Interviewer: The target is ribosomal RNA small subunit methyltransferase G from Chloroflexota: MDELLAWGQPFGLSLTPGQIEQFRIYESLLLEWNERISLTAIRDPREIRIRHFLDSLTCATVTGALDGRSLIDIGSDAGFPGLPLKILFPGLKLTLVDSVAKKARFLELVAVELGLRDVVVVTERAEVLGRDSAFREQFDWAVARAVAELRVLVEYLLPLCRVGGAMLAQKGESAAAEARAATPAIERLGGGEARLSVVQLPDTDQPHHLIVVPKTRPTDGRYPRRAGMPVKRPL

The starting design is a 72-residue minibinder: MRRIFRKLFRKLSPEQRELFIEFYRAIIRFRKNPNRATHRIVFALWRDLFDSLDRKQRKLLREFVFYHLIRD

Here is the predicted structure of the unmutated complex.
Amino acid sequence: MDELLAWGQPFGLSLTPGQIEQFRIYESLLLEWNERISLTAIRDPREIRIRHFLDSLTCATVTGALDGRSLIDIGSDAGFPGLPLKILFPGLKLTLVDSVAKKARFLELVAVELGLRDVVVVTERAEVLGRDSAFREQFDWAVARAVAELRVLVEYLLPLCRVGGAMLAQKGESAAAEARAATPAIERLGGGEARLSVVQLPDTDQPHHLIVVPKTRPTDGRYPRRAGMPVKRPL
Amino acid sequence: MRRIFRKLFRKLSPEQRELFIEFYRAIIRFRKNPNRATHRIVFALWRDLFDSLDRKQRKLLREFVFYHLIRD
Repeated sequence: MDELLAWGQPFGLSLTPGQIEQFRIYESLLLEWNERISLTAIRDPREIRIRHFLDSLTCATVTGALDGRSLIDIGSDAGFPGLPLKILFPGLKLTLVDSVAKKARFLELVAVELGLRDVVVVTERAEVLGRDSAFREQFDWAVARAVAELRVLVEYLLPLCRVGGAMLAQKGESAAAEARAATPAIERLGGGEARLSVVQLPDTDQPHHLIVVPKTRPTDGRYPRRAGMPVKRPL
Repeated sequence: MRRIFRKLFRKLSPEQRELFIEFYRAIIRFRKNPNRATHRIVFALWRDLFDSLDRKQRKLLREFVFYHLIRD
């Protein structure tokens, strides 16, 4: 786990011994529980540290410090990027969303085992939360890692962002093409100009792309459309 | 099922046992009527119980949670 500290330094990331211990516990839980409830395809500890932990932490290069901020993480694939960011920024107010109950319960297990405060786990679809006044336009950051093409993700995420906030999507090599394709949807959803950043992960020639879309206007009340429609007929 | 409950219960102080019973009752209420309010109570009691336990007790709690809250 000392590797995670060393790999984070070029990105300006600093971890205390307590935070390193939290990542060690999190890795142990992932390895143990993946056998029980199929959380992630990645089973190698080194790949977890690079492809999950470090990958998540590099979001801080575009968000800045998150202490005192609110963040909602949609479809977080066993807590990514939300839980690593919560470890790095203990003052973050984190909401984790997963529509699969078993995955949501695992996220709660991690939060309890790591002693994390101000973590809320919601078992619901993003489209439903985007219409719920308790969640709609309430977050400084709405984030997701690569579970759908960007024009689908923007309909999940932008309705959750407060005006003056932003969404963040973690994407692979297709990030620029996806951002171009999503421009009409972004405009319809109250987003501004997408900004792309490239972050290089260690030990691979693997591009890591971060797409930030600022929330500049309220989202029209028609959006998000009902559950399933964004995937079926992307904007 | 009852076995993991008894295993953990035997290793708890009187104060910890009260917290554990409250947690178990909260799980039953949540499973009967799943909503944000019943869920929040489960999560709060889970955290309070966990904080009161040592490492061996926490390992048993993890098994209890798997069978009563996570597995379905």

Where do they meet?

Designer: Binder helices 3 and 4 cover the target's hydrophobic W33, L109 and V112, bordered by its charged R105, E108, E113 and R117. None of these binders has been made or tested, so every structure and outcome is a prediction.

Interviewer: What do the binder changes F50H, F66K and D72N do to binding?

Designer: Predicted binding becomes far weaker, with no reliable pose. In the parent sequence, our best so far, F50 on helix 3 rests against target V112 and E113, and F66 on helix 4 against target W33 and R36. Terminal D72 only grazes target K102, so the aromatic replacements seem likelier causes.

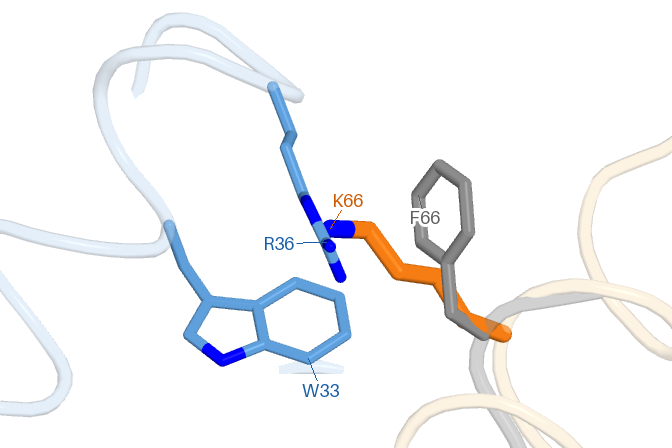
F66K is overlaid on the parent's pose, with the old side chain gray, the new orange, and target W33 and R36 blue. Each close-up shows one of several predicted models, with close polar atoms joined by dashes; the text goes by what most predictions agree on, which may be fewer bonds.

Interviewer: If W46H, F50R and D51E were the only differences, would binding stay the same?

Designer: No, it is predicted to decrease. On helix 3, H46 keeps target L109 and V112 but loses E108. R50 adds a salt bridge to target E113, and E51 preserves one to target R117. The extra bridge apparently cannot offset losing two large aromatic rings.

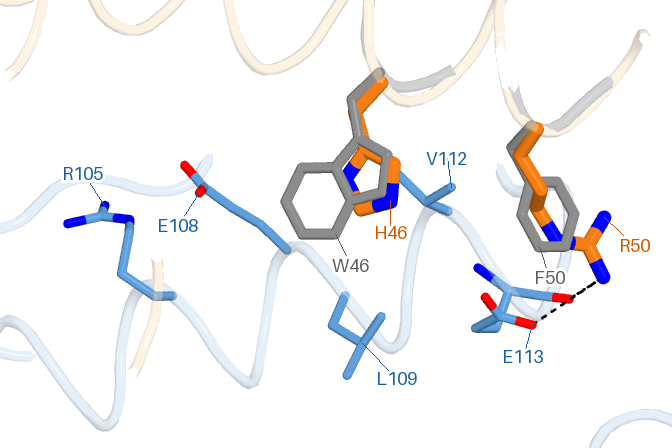
W46H and F50R appear with target E108, L109, V112 and E113.

Interviewer: Is binding enhanced by E22K, F43K and I70V?

Designer: No, modelled binding is diminished. Binder position 22 has no steady contact either way. K43 keeps target E108 but loses V112, while V70 still meets target W33 and R105. Reduced hydrophobic coverage may be the cost.

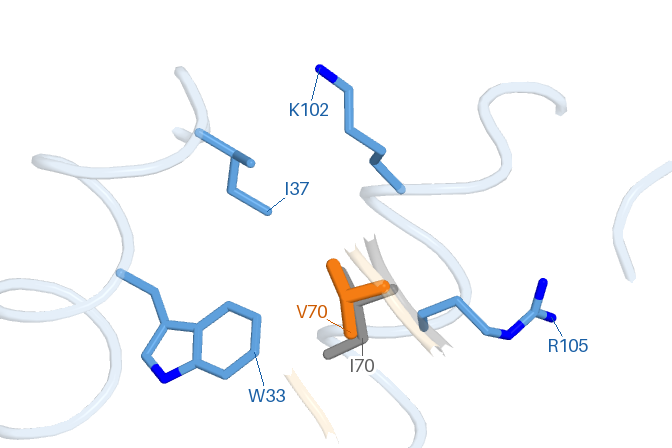
I70V appears with target W33, I37 and R105.

Interviewer: What follows from R36K, F50E and L69Y?

Designer: Much weaker predicted binding. Binder R36 bridges to target D132 and touches F135; lysine does neither. E50 puts negative charge beside target E113, and binder H39 loses its hydrogen bond to target R105. Y69's new hydrogen bonds to target R105 and E108 apparently cannot compensate.

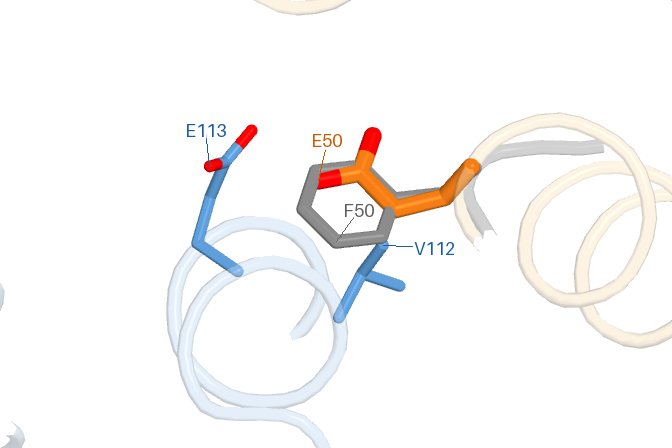
F50E appears with target V112 and E113.

Interviewer: Would binding hold steady with R47F, R62Y and F66D?

Designer: No, it is expected to fall sharply, and the binder's placement becomes uncertain. The parent's R47 hydrogen-bonds to target L116's backbone, and its R62 pairs with target E32 and E113. Aromatics cannot supply those charges, and aspartate at 66 probably suits target W33 poorly.

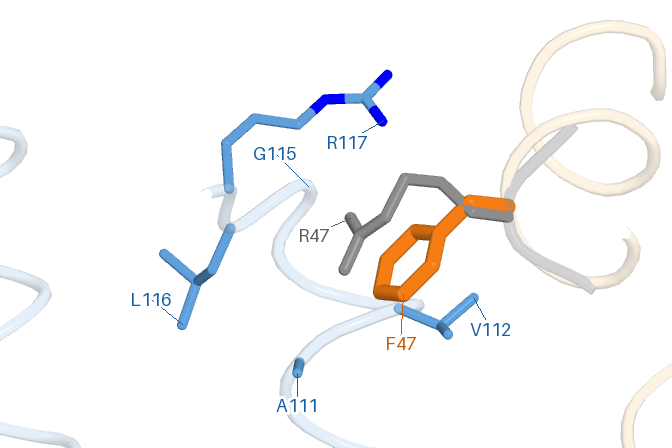
R47F is overlaid on the parent's pose near target L116 and R117.

Interviewer: Do R47I, F50K and R71K enhance binding?

Designer: No, it is greatly diminished in the prediction. I47 gives up target L116 and R117 and merely brushes V112. K50 hydrogen-bonds to target V112's backbone but leaves E113, and K71 loses a faint contact with target K102. Binder R36's salt bridge also goes, suggesting disruption along helix 3.

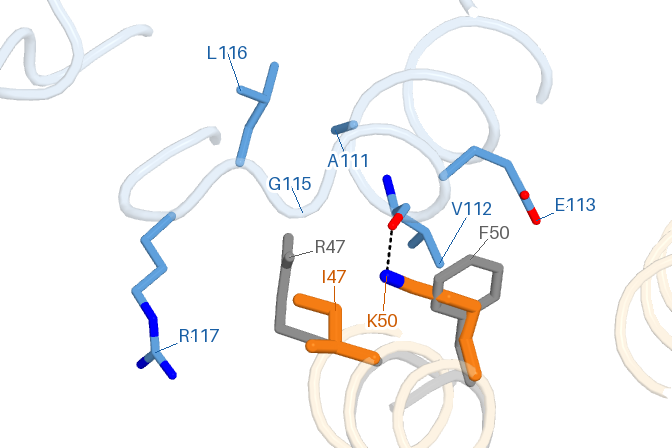
R47I and F50K appear with target V112, E113, L116 and R117.

Interviewer: What is the consequence of R47L with F66Q?

Designer: Computed binding becomes far weaker, without a dependable pose. Leucine's side chain cannot hydrogen-bond to target L116, and glutamine puts a polar group where phenylalanine meets target W33. Either could matter.

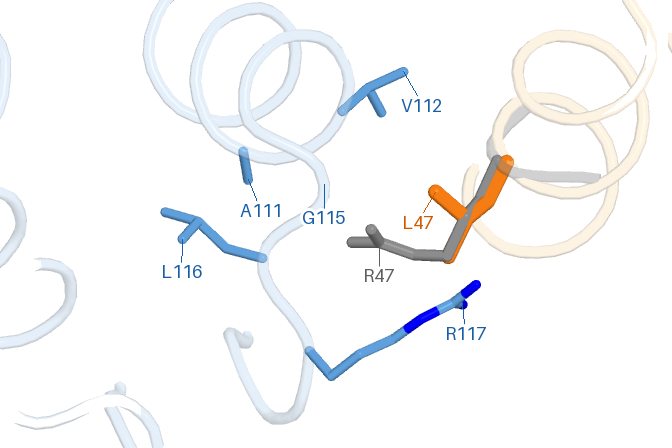
R47L is overlaid on the parent's pose near target L116 and R117.

Interviewer: With only R47E and D72E, would binding be unchanged?

Designer: No, predicted binding drops steeply, and no clear pose emerges. Glutamate might seem a good partner for target R117, but the terminal change is mild, so binder R47's reach and hydrogen bonding probably count for more than charge matching.

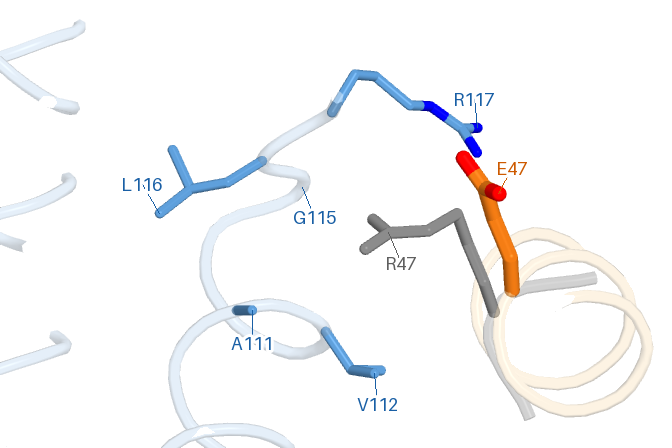
R47E is overlaid on the parent's pose near target L116 and R117.

Interviewer: Is binding improved by H39S and W46H?

Designer: Yes, it is predicted to improve, and this becomes the parent sequence. On helix 3, S39 keeps the hydrogen bonds to target R105 and E108, and H46 keeps target L109 and V112. Both stop packing against E108. Binder F30, F43 and I70 gain target R105, A111 and L109 respectively, so smaller side chains may let other residues settle closer. W46H also appears in a losing round, and neither change earns the credit alone.

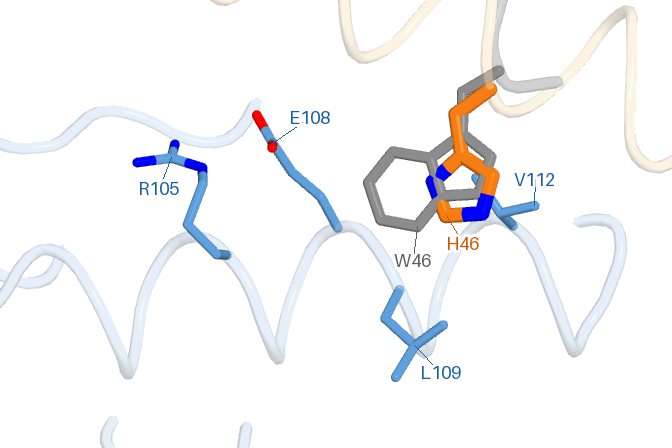
W46H appears with target R105, E108, L109 and V112.

Interviewer: What effect do R31K and R71E have?

Designer: Essentially none on predicted binding, so the parent sequence stays. Binder position 31, on helix 2, has no steady contact before or after, and 71 still just skims target K102. Binder I70 loses target W33 at no evident cost.

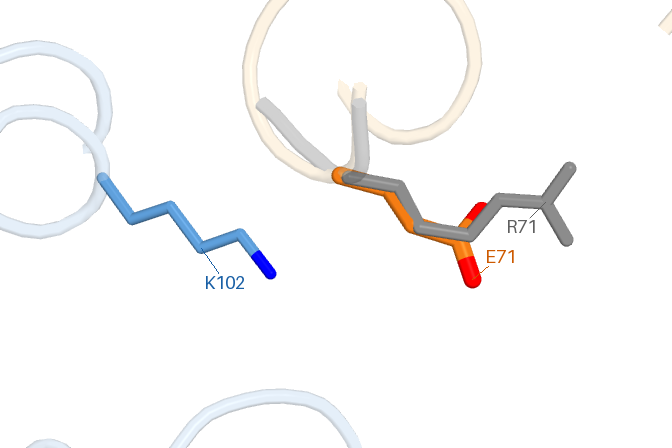
R71E appears with target K102.

Interviewer: Would F50V, R62H and L69I leave binding the same?

Designer: No, modelled binding decreases greatly, with no trustworthy pose. Histidine is unlikely to sustain binder R62's salt bridges to target E32 and E113. The other changes may disturb packing against target V112 and R105.

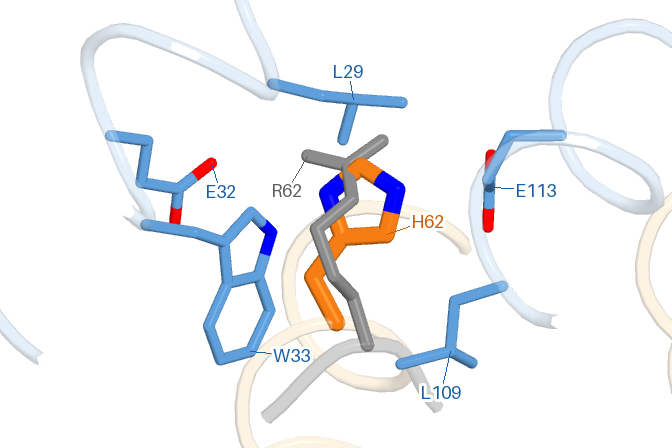
R62H appears with target E32, W33 and E113.

Interviewer: Is binding enhanced by R36P, F50Y and I70L?

Designer: No, it is predicted to be far poorer. Y50 adds hydrogen bonds to target E113, and L70 trades target L109 for F106. But P36 loses target D132 and F135, binder S39 loses its hydrogen bonds, and binder R62 lets go of target E32. These scattered losses plausibly outweigh the gains.

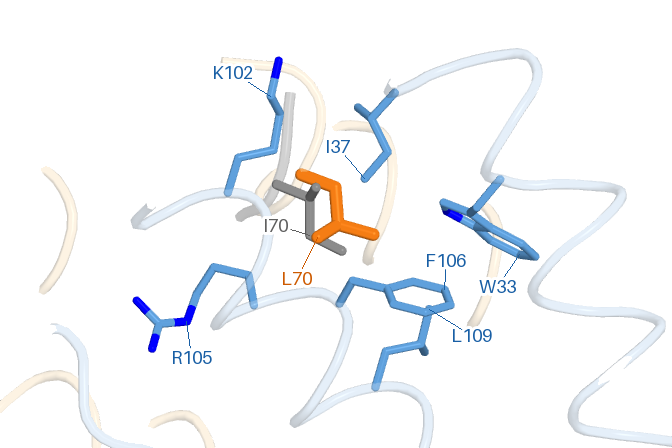
I70L appears with target W33, R105, F106 and L109.

Interviewer: What happens with R36K and L69P?

Designer: Expected binding becomes much weaker. K36 loses target D132 and F135, and P69 loses target R105. Proline may distort helix 4, where binder R62 also parts from target W33.

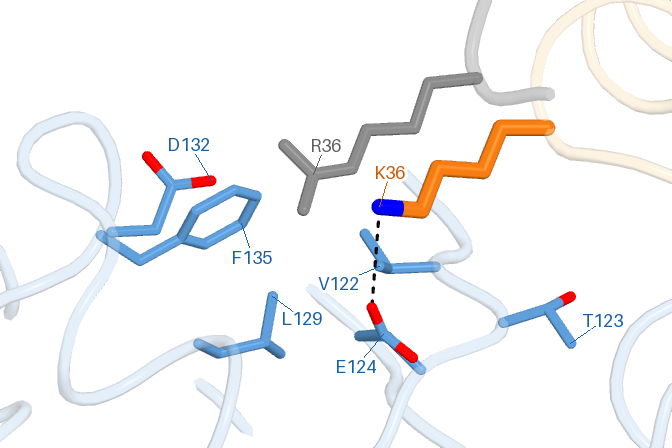
R36K appears with target D132 and F135.

Interviewer: If only F50K and F66D differed, would binding hold?

Designer: No, the prediction is a large decrease, with no settled pose. Charges replace the rings lying against target V112 and W33, and burying them there is probably costly.

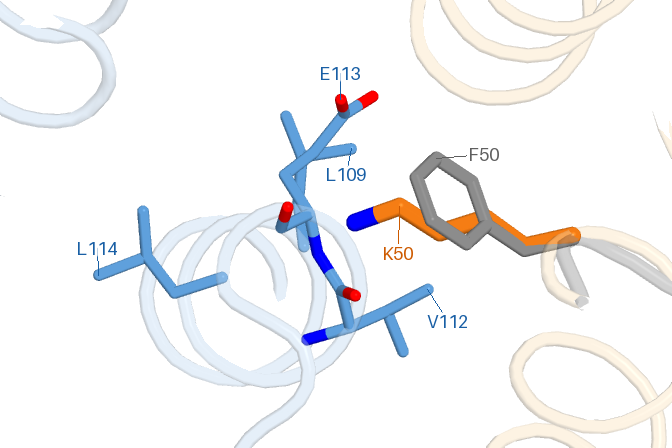
F50K is overlaid on the parent's pose near target V112 and E113.

Interviewer: Do R47N and I70E strengthen binding?

Designer: No, computed binding is greatly reduced and the pose is unresolved. Asparagine may be too short to lie against target R117, while glutamate brings charge to where binder I70 meets target W33, R105 and L109, a largely hydrophobic spot.

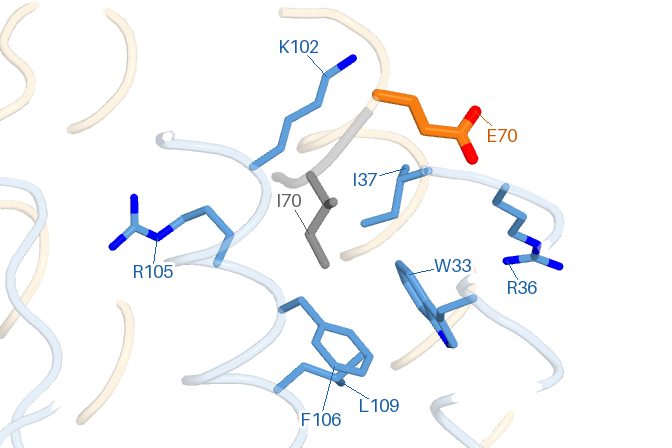
I70E is overlaid on the parent's pose near target W33, R105 and L109.

Interviewer: What consequence do P34A, F43Q and F66A have?

Designer: Predicted binding becomes stronger, making this the parent sequence. The pose shifts. In the loop before helix 3, A34 forms a backbone-to-backbone hydrogen bond with target T123, where proline has no steady contact. Q43 exchanges packing against target A111 and V112 for hydrogen bonds to E108 and the V119 backbone. A66 keeps target W33 but leaves target R36.

Binder F30 gains target A104, E108 and V121, although binder R36 loses its salt bridge, S39 its bond to target R105, and H46 its contact with target L109. Engaging the target's strand may explain the gain, but no change is isolated.

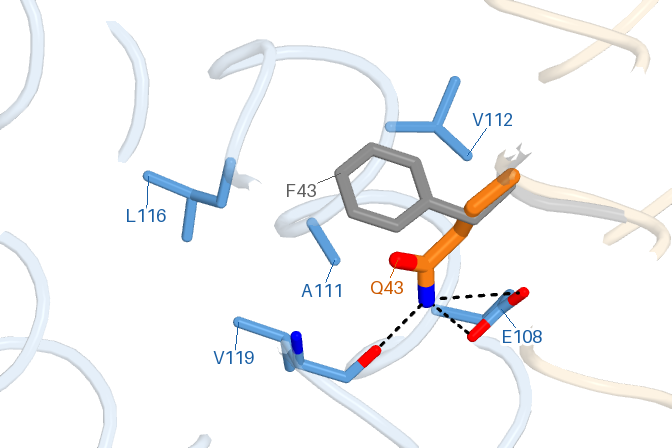
F43Q appears with target E108, V112 and V119, the old binder overlaid on the new pose.

Interviewer: Would binding stay the same with V42E and I70L?

Designer: No, it is predicted to fall a long way, leaving no credible pose. Binder V42 touches target E108, so glutamate there probably meets repulsion. I70 now nestles among target W33, I37, R105, F106 and L109, where leucine's different branching may fit less well.

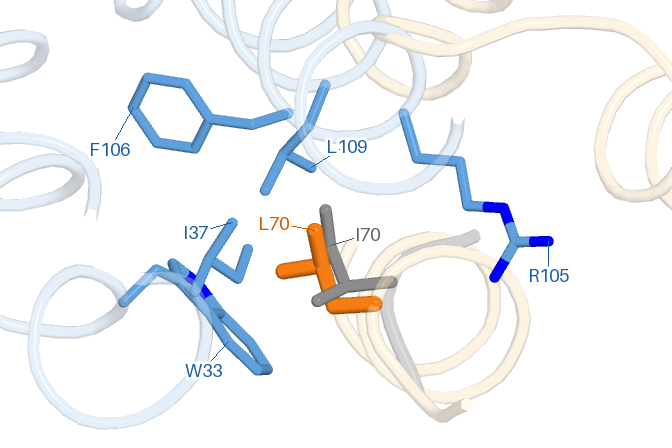
I70L is overlaid on the parent's pose near target W33, I37, F106 and L109.

Interviewer: Which design comes out best?

Designer: The one carrying P34A, H39S, F43Q, W46H and F66A, with a confidently modelled interface and far better predicted binding than the start: MRRIFRKLFRKLSPEQRELFIEFYRAIIRFRKNANRATSRIVQALHRDLFDSLDRKQRKLLREFVAYHLIRD

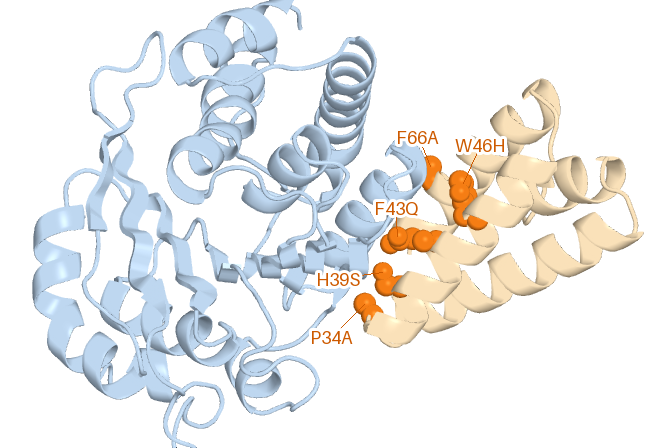
The final complex shows the target pale blue, the binder pale orange, and side chains differing from the start as orange spheres.

Interviewer: What does this target want from a binder?

Designer: The predictions favor hydrophobic packing from binder I70 near target W33 and F106, L69 against L109, and F30 against A104 and V121. Around target E108 and the V119 to T123 stretch, they favor neutral hydrogen-bonding side chains at binder 39 and 43, with alanine at 34. Histidine suffices at binder 46, and alanine at 66. Arginines are favored at binder 36, 47 and 62, facing target F135, R117 and E113 respectively.

They disfavor charged or polar residues at binder 66, acids at 42 or 70, and proline at 36 or 69. Every variant replacing F50 also fares worse, though the final contacts do not explain its value. Since changes always come in groups, each preference remains an inference.